# A nanobody against a bacterial phosphodiester glycosidase domain

A phenylalanine on one of the target's loops is the landmark of this site, the place where all three CDRs of the starting nanobody meet. The target is a bacterial phosphodiester glycosidase domain-containing protein, and the sequence here may be just one domain of it. All structures and binding effects are evaluated in silico, with nothing measured.

Target sequence: MNSTKVIVDTASESDCGNDCPVLTLADYVSRNGAWAGINGSYFCPASYPSCAGKTNSFDTLVMNKNKRYFNSDNNVYSTVPAAIFSAGSARFVGQSLEWGRDTGPDSVIANYPLLVAGGNINFTEAPNEPKFGGKAARTFIAAKGNMVYIGIVQGASMGESAKVLKALGMDGALNLDQGGSTALWHGGYKAGPGRNIPNAILFVNR

Starting nanobody: EVQLVESGGGVVQPGGSLRLSCVASRIFNHHGVFAWYRQTPGNQRDWLATIEGDGSTEYADSVKGRFTVSRDNAKNTVYLQMNSLRPEDTALYYCRDVFLQYWGQGTLVTVSS

A model of the two together, with the target as the first chain:
Amino acid sequence: MNSTKVIVDTASESDCGNDCPVLTLADYVSRNGAWAGINGSYFCPASYPSCAGKTNSFDTLVMNKNKRYFNSDNNVYSTVPAAIFSAGSARFVGQSLEWGRDTGPDSVIANYPLLVAGGNINFTEAPNEPKFGGKAARTFIAAKGNMVYIGIVQGASMGESAKVLKALGMDGALNLDQGGSTALWHGGYKAGPGRNIPNAILFVNR
Amino acid sequence: EVQLVESGGGVVQPGGSLRLSCVASRIFNHHGVFAWYRQTPGNQRDWLATIEGDGSTEYADSVKGRFTVSRDNAKNTVYLQMNSLRPEDTALYYCRDVFLQYWGQGTLVTVSS
Repeated sequence: MNSTKVIVDTASESDCGNDCPVLTLADYVSRNGAWAGINGSYFCPASYPSCAGKTNSFDTLVMNKNKRYFNSDNNVYSTVPAAIFSAGSARFVGQSLEWGRDTGPDSVIANYPLLVAGGNINFTEAPNEPKFGGKAARTFIAAKGNMVYIGIVQGASMGESAKVLKALGMDGALNLDQGGSTALWHGGYKAGPGRNIPNAILFVNR
Repeated sequence: EVQLVESGGGVVQPGGSLRLSCVASRIFNHHGVFAWYRQTPGNQRDWLATIEGDGSTEYADSVKGRFTVSRDNAKNTVYLQMNSLRPEDTALYYCRDVFLQYWGQGTLVTVSS
């Protein structure tokens, strides 16, 4: 059993602004020889009319396993949170613009909200706000010490997901895409397969 | 940078209407969740309405049937249509990006004779 590497893979090989390729999570797992994986960041799906001209494109910062950047003119200066992977560890920043390109990370993925930061709950519902969207499957990428975790908080509001991950002792936790994009793989689909997705987070052996 | 800017506040007579707008500086329109709040001096902000990326809405009982939240994702804009306004609706009205936890600066609505 060797050390684990966490990578971001993209169906696009280079930057893409519209009509971008997508794959199943199973395809991402297979083509990388991964032992686990989860769907990636929010994107602009073909089913929304407002996504015409930018279908399956990259709304948030991504640098994939091959050091390729997507929509970087807009995304590297973004205030959207990000997870940054180096070997088998992850760190989280509150804004993509803080991600530290010169630190030599293996890959980066941004999404929102940042649920746990510095070991503390970072997302709460505002006072008197109902738990919007009701309860849903909430996918995440998280870290505790040198360990990285992927999973789903089932039947949770966004604020409840943050509380669960804090209670599990996570140092950082980032929400991932959900709904029809939800997919989790460990020896087979644990959730999904869902719609085809433009990026995924994968656990591979070195 | 994400910023939220409210507009459309003003003075209106009881029974009147106003439409508030909230413009976001960056697009997270298909998964963004936005809410409207209001605040009177000395009180906490009160939730009024929420709209999700798919257009689903929820309303506080105090405004159901009078207020309508809507969104135009192409313009990065969320609206609050306020009808049948009452003096107790006088407040500073805020837009909030729920997932990114940003508040706007607020726009004042005054309902008076």

Numbering runs sequentially along each chain, without an antibody scheme. The landmark is the target's F132, which belongs to a hydrophobic patch with Y112, P113, F123 and M158. The binder's F99, in CDR3, lies across that patch, while its H30 and H31, in CDR1, meet the target around Y42 to Y48.

Substitutions are always in the binder. Each variant is built on, and compared with, the best design so far, called the reference.

## CDR3 and the hydrophobic patch

Our read on F28W/L100Q is a predicted loss in affinity. Neither ring at position 28 makes steady contact. The binder's L100 only grazes the target's P81 and Y112, whereas glutamine hydrogen-bonds to the target's T79. A new hydrogen bond need not pay for itself, since both partners must first give up water.

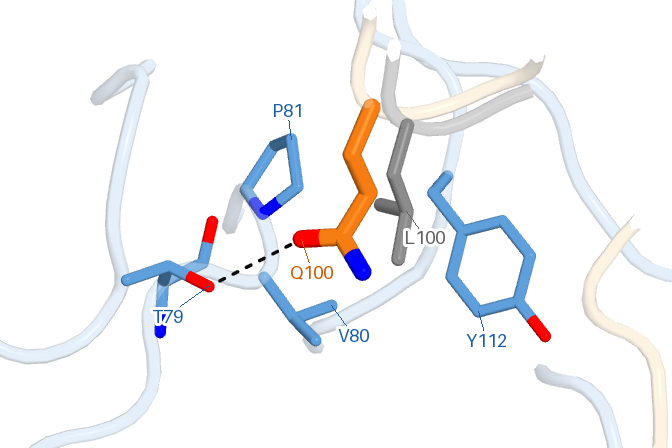
L100Q beside the target's T79, V80, P81 and Y112, with the old side chain gray, the new one orange and target residues blue. The close-ups each come from a single predicted structure, whose polar contacts are dashed; the description keeps to bonds found in a majority of the models.

When N29L/F99W is introduced, predicted binding improves greatly. Position 29 has no steady contact before or after. Tryptophan meets the same target residues as phenylalanine did, Y112, P113, F123, F132 and M158, and its larger ring plausibly covers them more fully. The binder's T50 also gains contact with the target's F132. The substitutions share the credit, and both enter the reference.

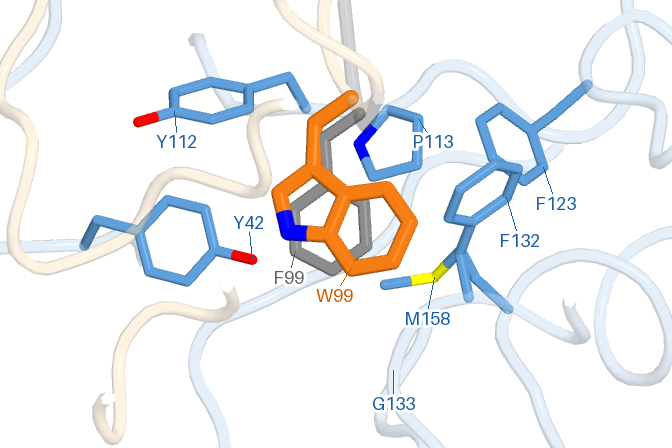
F99W among the target's Y112, P113, F123, F132 and M158.

The E58T/W99H variant looks like a large step backward in the model. Position 58 gives up only a glancing contact with the target's P130. Histidine at 99 keeps the target's Y112 and F132 but loses P113, F123 and M158, suggesting that a small, polar ring cannot span the patch. The binder's E52 also loses its hydrogen bond to the backbone of target G133.

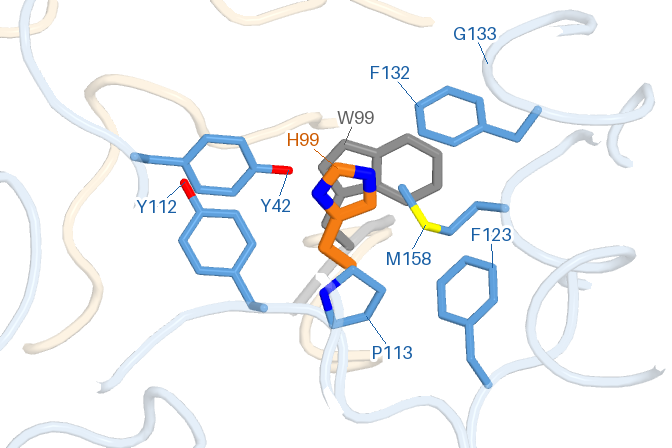
W99H with the target's Y112, P113, F123, F132 and M158.

T50A/L100Y shows reduced predicted binding. Alanine at 50 still touches the target's F132, as threonine did. Tyrosine at 100 keeps leucine's contacts with target V80 and Y112 and adds T79, which the binder's Y102 lets go. These exchanges do not clearly explain the loss.

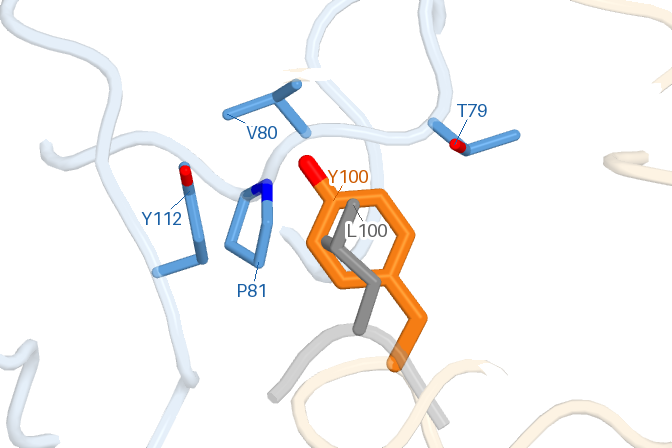
L100Y near the target's T79, V80, P81 and Y112.

## The CDR1 histidines and their neighbors

For H30K/W99E, the prediction is a severe loss in affinity. In the reference, H30 rests on the target's C44 and Y48 and W99 covers the patch, but the variant cannot be placed reliably, so its contacts are unknown. Burying glutamate among hydrophobic groups should be costly, and the lysine may add to the problem.

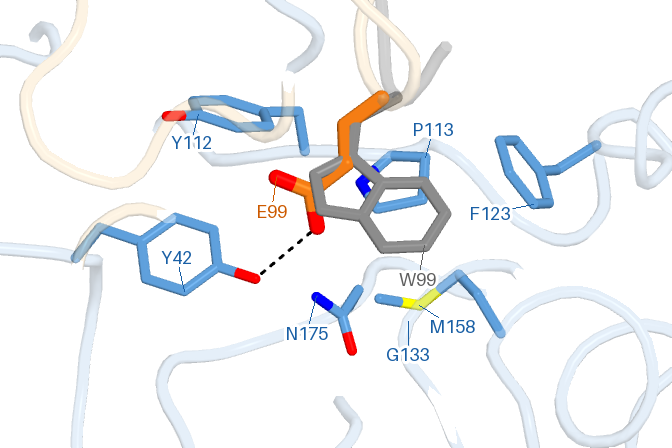
W99E with the target's Y112, P113, F123 and M158.

With H30L/L100Y, modelled binding is greatly weakened. Leucine at 30 retains the target's C44 and Y48 and adds C51 and D59. Tyrosine at 100 leaves target V80 and Y112 for T79, hydrogen-bonding to its backbone. Leucine may be a poor neighbor for the charged D59, although the two effects cannot be separated.

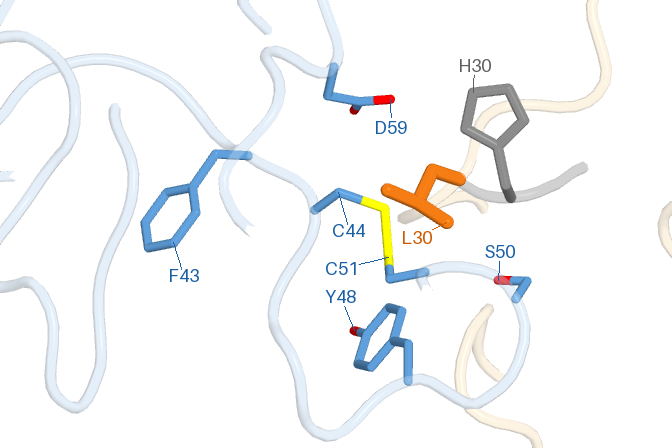
H30L near the target's C44, Y48, C51 and D59, with the old binder overlaid on the new pose.

H31N/W99L looks like a step backward in predicted affinity. The binder's H31 lies against target Y42 and hydrogen-bonds to D59 and the F43 backbone, while asparagine merely brushes D59, N71, S78 and V80. Leucine at 99 reaches only target V80 and Y112. The nanobody adopts a different pose, perhaps because two anchors change at once.

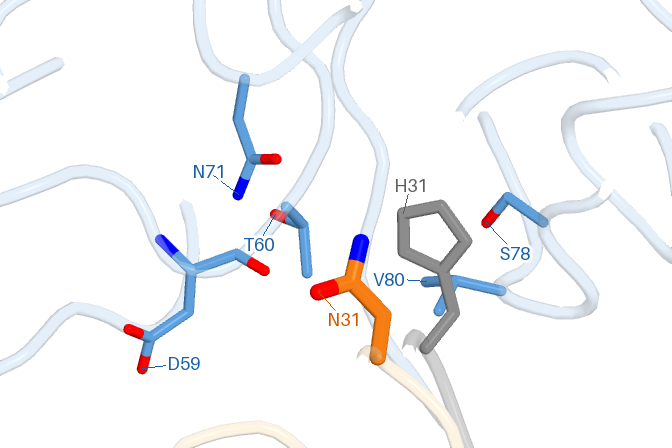
H31N near the target's D59, N71, S78 and V80, with the old binder overlaid on the new pose.

The F28P/G55E variant shows improved predicted binding. Where phenylalanine had no steady partner, proline sits against the target's Y77, V80 and Y112. Its compact ring suits these hydrophobic groups and may also restrain CDR1. Position 55 has no steady contact with either side chain, though an indirect contribution remains possible. Both substitutions join the reference.

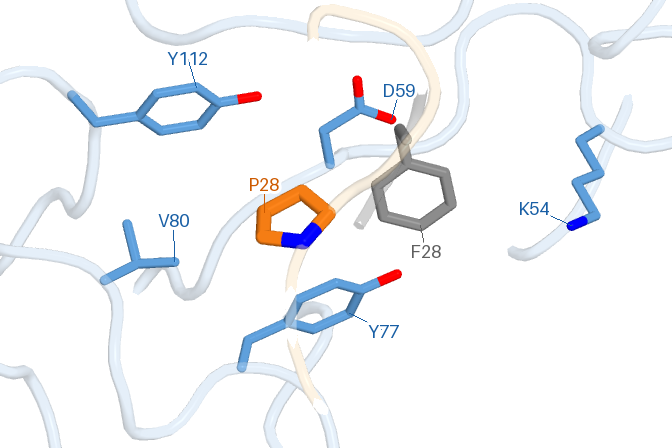
F28P beside the target's Y77, V80 and Y112.

## CDR2 and the flanks of the patch

Our read on D54S/L100V is a large predicted loss. The binder's D54 lies against target Y48, whereas serine only skims P49. At 100, valine exchanges leucine's contact with target Y112 for one with T79. The pose shifts and the binder's P28 leaves target V80 and Y112, so the shorter side chains may be unsettling the wider interface.

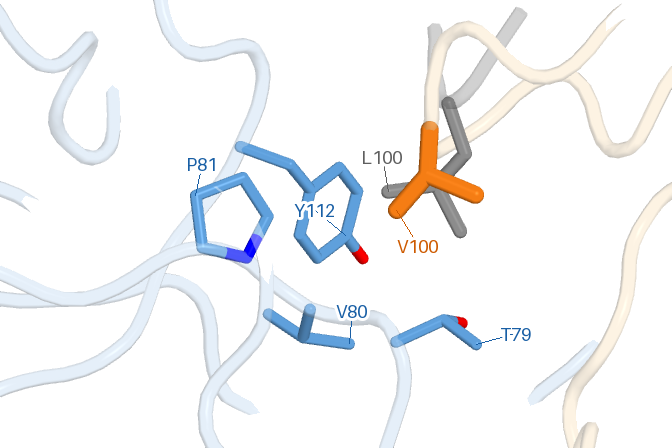
L100V with the target's T79, V80, P81 and Y112.

When V33I/F34Y is introduced, predicted binding weakens. Isoleucine touches the target's F132 just as valine does, and neither ring at 34 has a steady target partner. The losses appear elsewhere: the binder's H30 leaves target C51, and its H31 and D54 leave Y48. Added bulk may be nudging the neighboring loops.

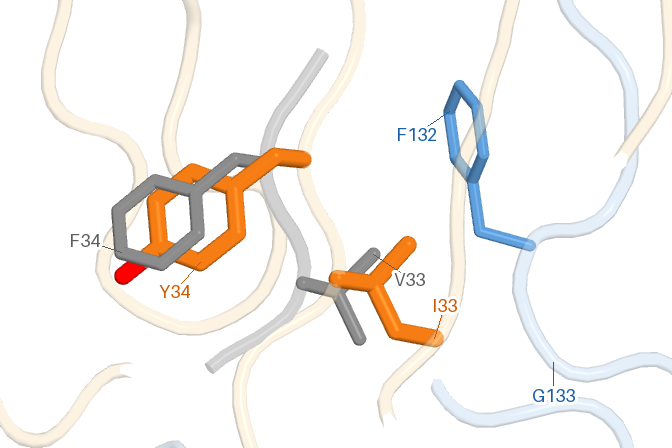
V33I/F34Y near the target's F132 and G133.

T50K/V98F looks like a major setback in the model. Threonine at 50 rests on the target's F132, but lysine loses that ring and only grazes G133. Phenylalanine at 98 keeps valine's contact with F132 without finding a new partner. A long, charged side chain and a bulky ring could each be awkward in this space.

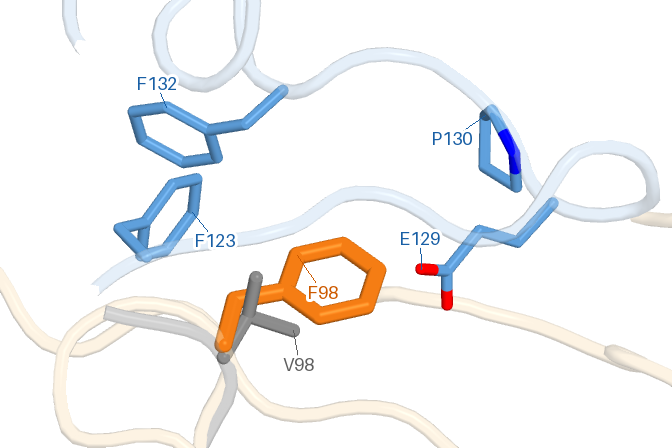
V98F among the target's F123, E129, P130 and F132.

## The start of CDR1

R26P/D54L shows sharply reduced predicted binding. The binder's R26 lies against target N75 and hydrogen-bonds through its backbone to T79. Proline, which has no backbone NH, makes no steady contact. Leucine at 54 loses the target's Y48, so hydrophobicity alone does not appear to secure that ring.

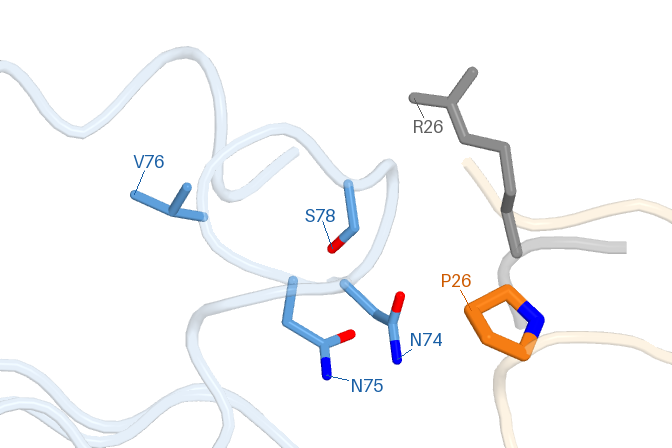
R26P near the target's N74, N75, V76 and S78.

For R26Y/D54A, the model again predicts a large loss. Tyrosine makes only fleeting contact with the target's T79, and alanine does not hold Y48. As in the previous variant, the binder's P28 leaves target V80 and Y112, and its H30 leaves C51. R26, D54 or both seem to help keep CDR1 seated.

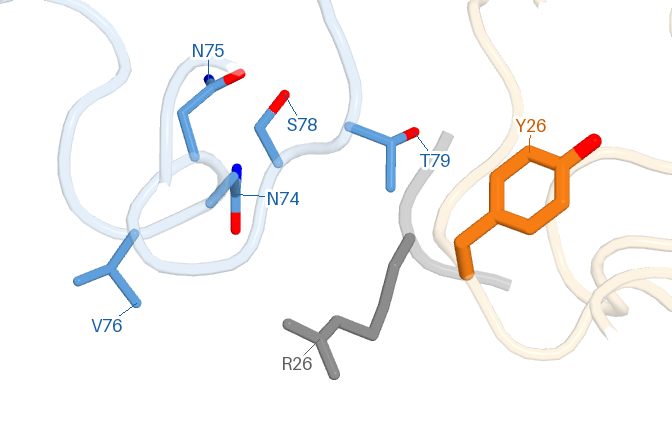
R26Y near the target's N75, V76, S78 and T79.

With I27V/W99E, predicted binding is drastically weakened, and no dependable pose emerges. The binder's I27 only skims target V76 and T79, so trimming it is a modest change. Glutamate at 99 is the likelier cause, since both variants that replace the ring over the patch with this charge lose a defined pose.

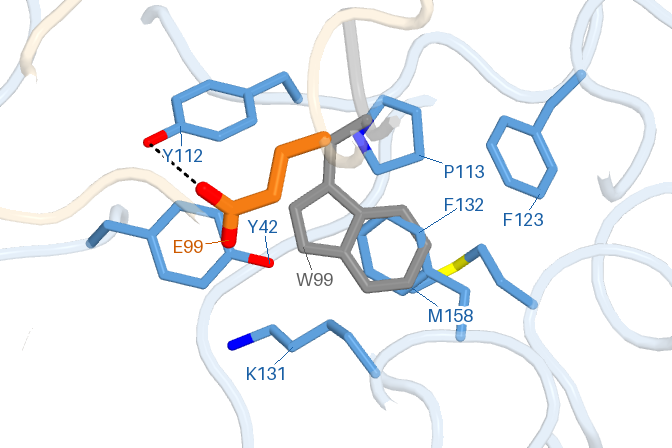
W99E with the target's Y112, P113, F123, F132 and M158.

P28L/F34Y looks like an improvement in predicted affinity. Leucine gives up proline's contacts with target Y77, V80 and Y112, and position 34 still has no steady partner. However, the binder's R26 gains target T79, and its I27 gains V76 and Y77. Removing proline may let the loop settle differently. F34Y has now appeared in both a loss and a gain, leaving its own effect unresolved. Both substitutions are carried forward.

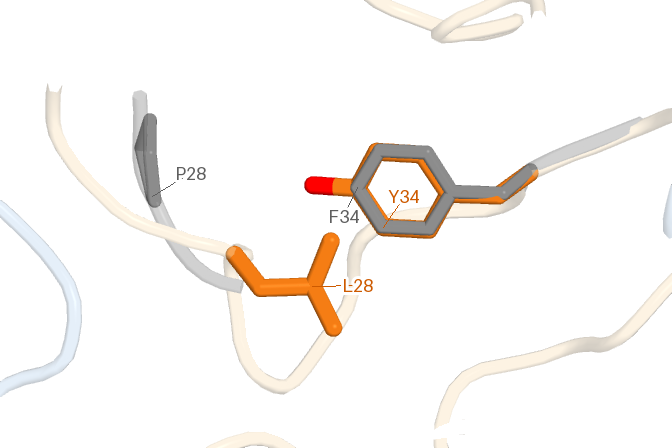
P28L/F34Y with the old binder overlaid on the new pose and no target residue close enough to draw.

## The loops around the target's Y112

The G32E/G53S variant shows reduced predicted binding. Glutamate at 32 turns a marginal contact with target Y112 into a steady one, while serine at 53, like glycine, hardly reaches Y48. Meanwhile the binder's R26 loses target T79 and its hydrogen bonds to S78 and the N75 backbone. The glycines may permit loop shapes that other residues resist.

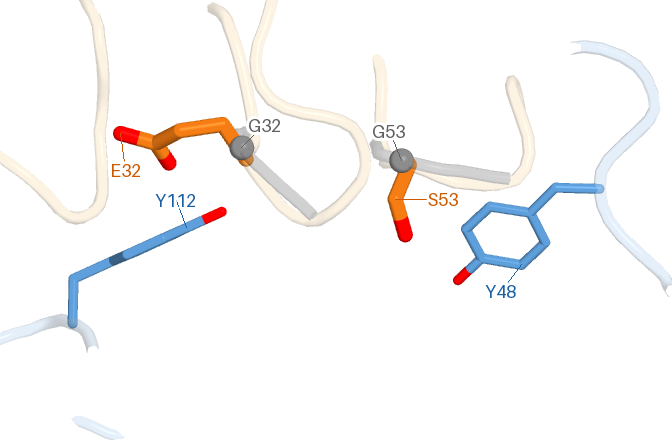
G32E/G53S with the target's Y48 and Y112.

Our read on V98L/W99V is a steep fall in predicted affinity. Leucine at 98 preserves contact with the target's F132, but valine at 99 holds only Y112 and P113, releasing F123, F132 and M158. The binder's W47 and T50 also leave F132. Valine seems too short to bridge the patch.

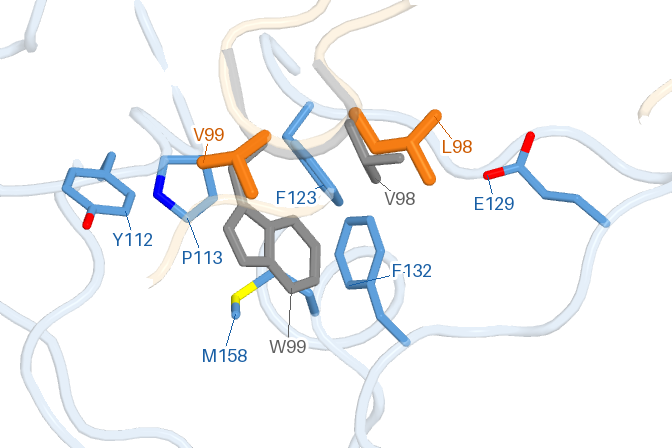
V98L/W99V among the target's Y112, P113, F123, F132 and M158.

When R26Q/W99V is introduced, predicted binding weakens. Glutamine replaces arginine's hydrogen bonds to target N75 and S78 with one to the T79 backbone, and the binder's I27 and L29 leave Y77. Valine again covers only part of the patch, here the target's Y112 and F132. The drop is milder than with V98L/W99V, so the accompanying substitution seems to matter too.

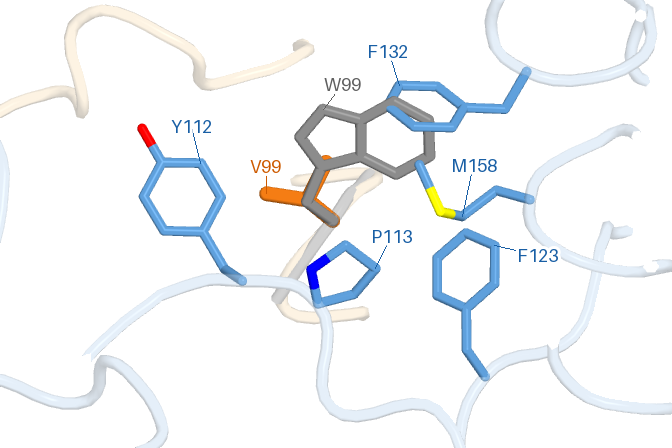
W99V with the target's Y112, P113, F123, F132 and M158.

## The assembled interface

The best design overall carries F28L/N29L/F34Y/G55E/F99W. It is predicted to bind far better than the starting nanobody, and its interface is modelled with confidence.

Final nanobody: EVQLVESGGGVVQPGGSLRLSCVASRILLHHGVYAWYRQTPGNQRDWLATIEGDESTEYADSVKGRFTVSRDNAKNTVYLQMNSLRPEDTALYYCRDVWLQYWGQGTLVTVSS

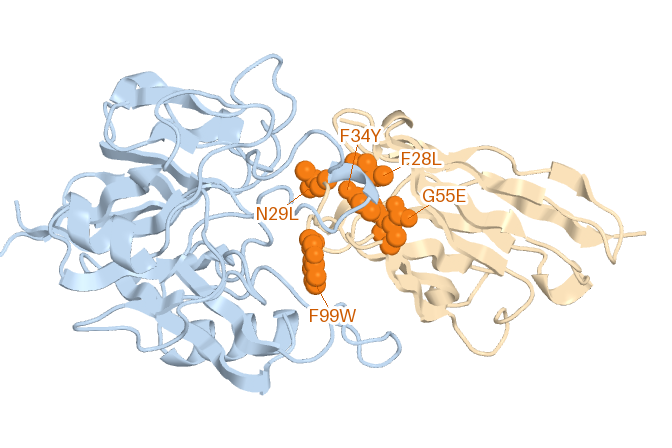
The final complex, with the target pale blue, the binder pale orange and side chains that differ from the start as orange spheres.

Above all, the predictions favor a large aromatic at binder position 99, with tryptophan spanning the target's Y112, P113, F123, F132 and M158. Around the target's F132, they favor keeping the binder's compact V33, T50 and V98, together with W47. Leucine remains the preferred residue at 100, against target Y112. Polar support comes from the binder's Y37 and R96 at target E129, and from its E52 and Q101 at the target backbone.

In CDR1, the favored arrangement has arginine at 26 hydrogen-bonding to target N75 and S78, and aliphatic residues at 27 and 29 against Y77. Histidines at 30 and 31 combine ring packing with hydrogen bonds, H30 to target S50 and H31 to F43 and D59. In CDR2, aspartate at 54 lies against target Y48, with E55 now touching P49.

Because every variant pairs two substitutions, these preferences remain inferences. The predictions argue against small or charged side chains at binder position 99, against added bulk around the target's F132, and against replacing the binder's R26, D54, histidines at 30 and 31, or glycines at 32 and 53. They favor substitutions that keep the surrounding loops seated over those that merely add a local contact.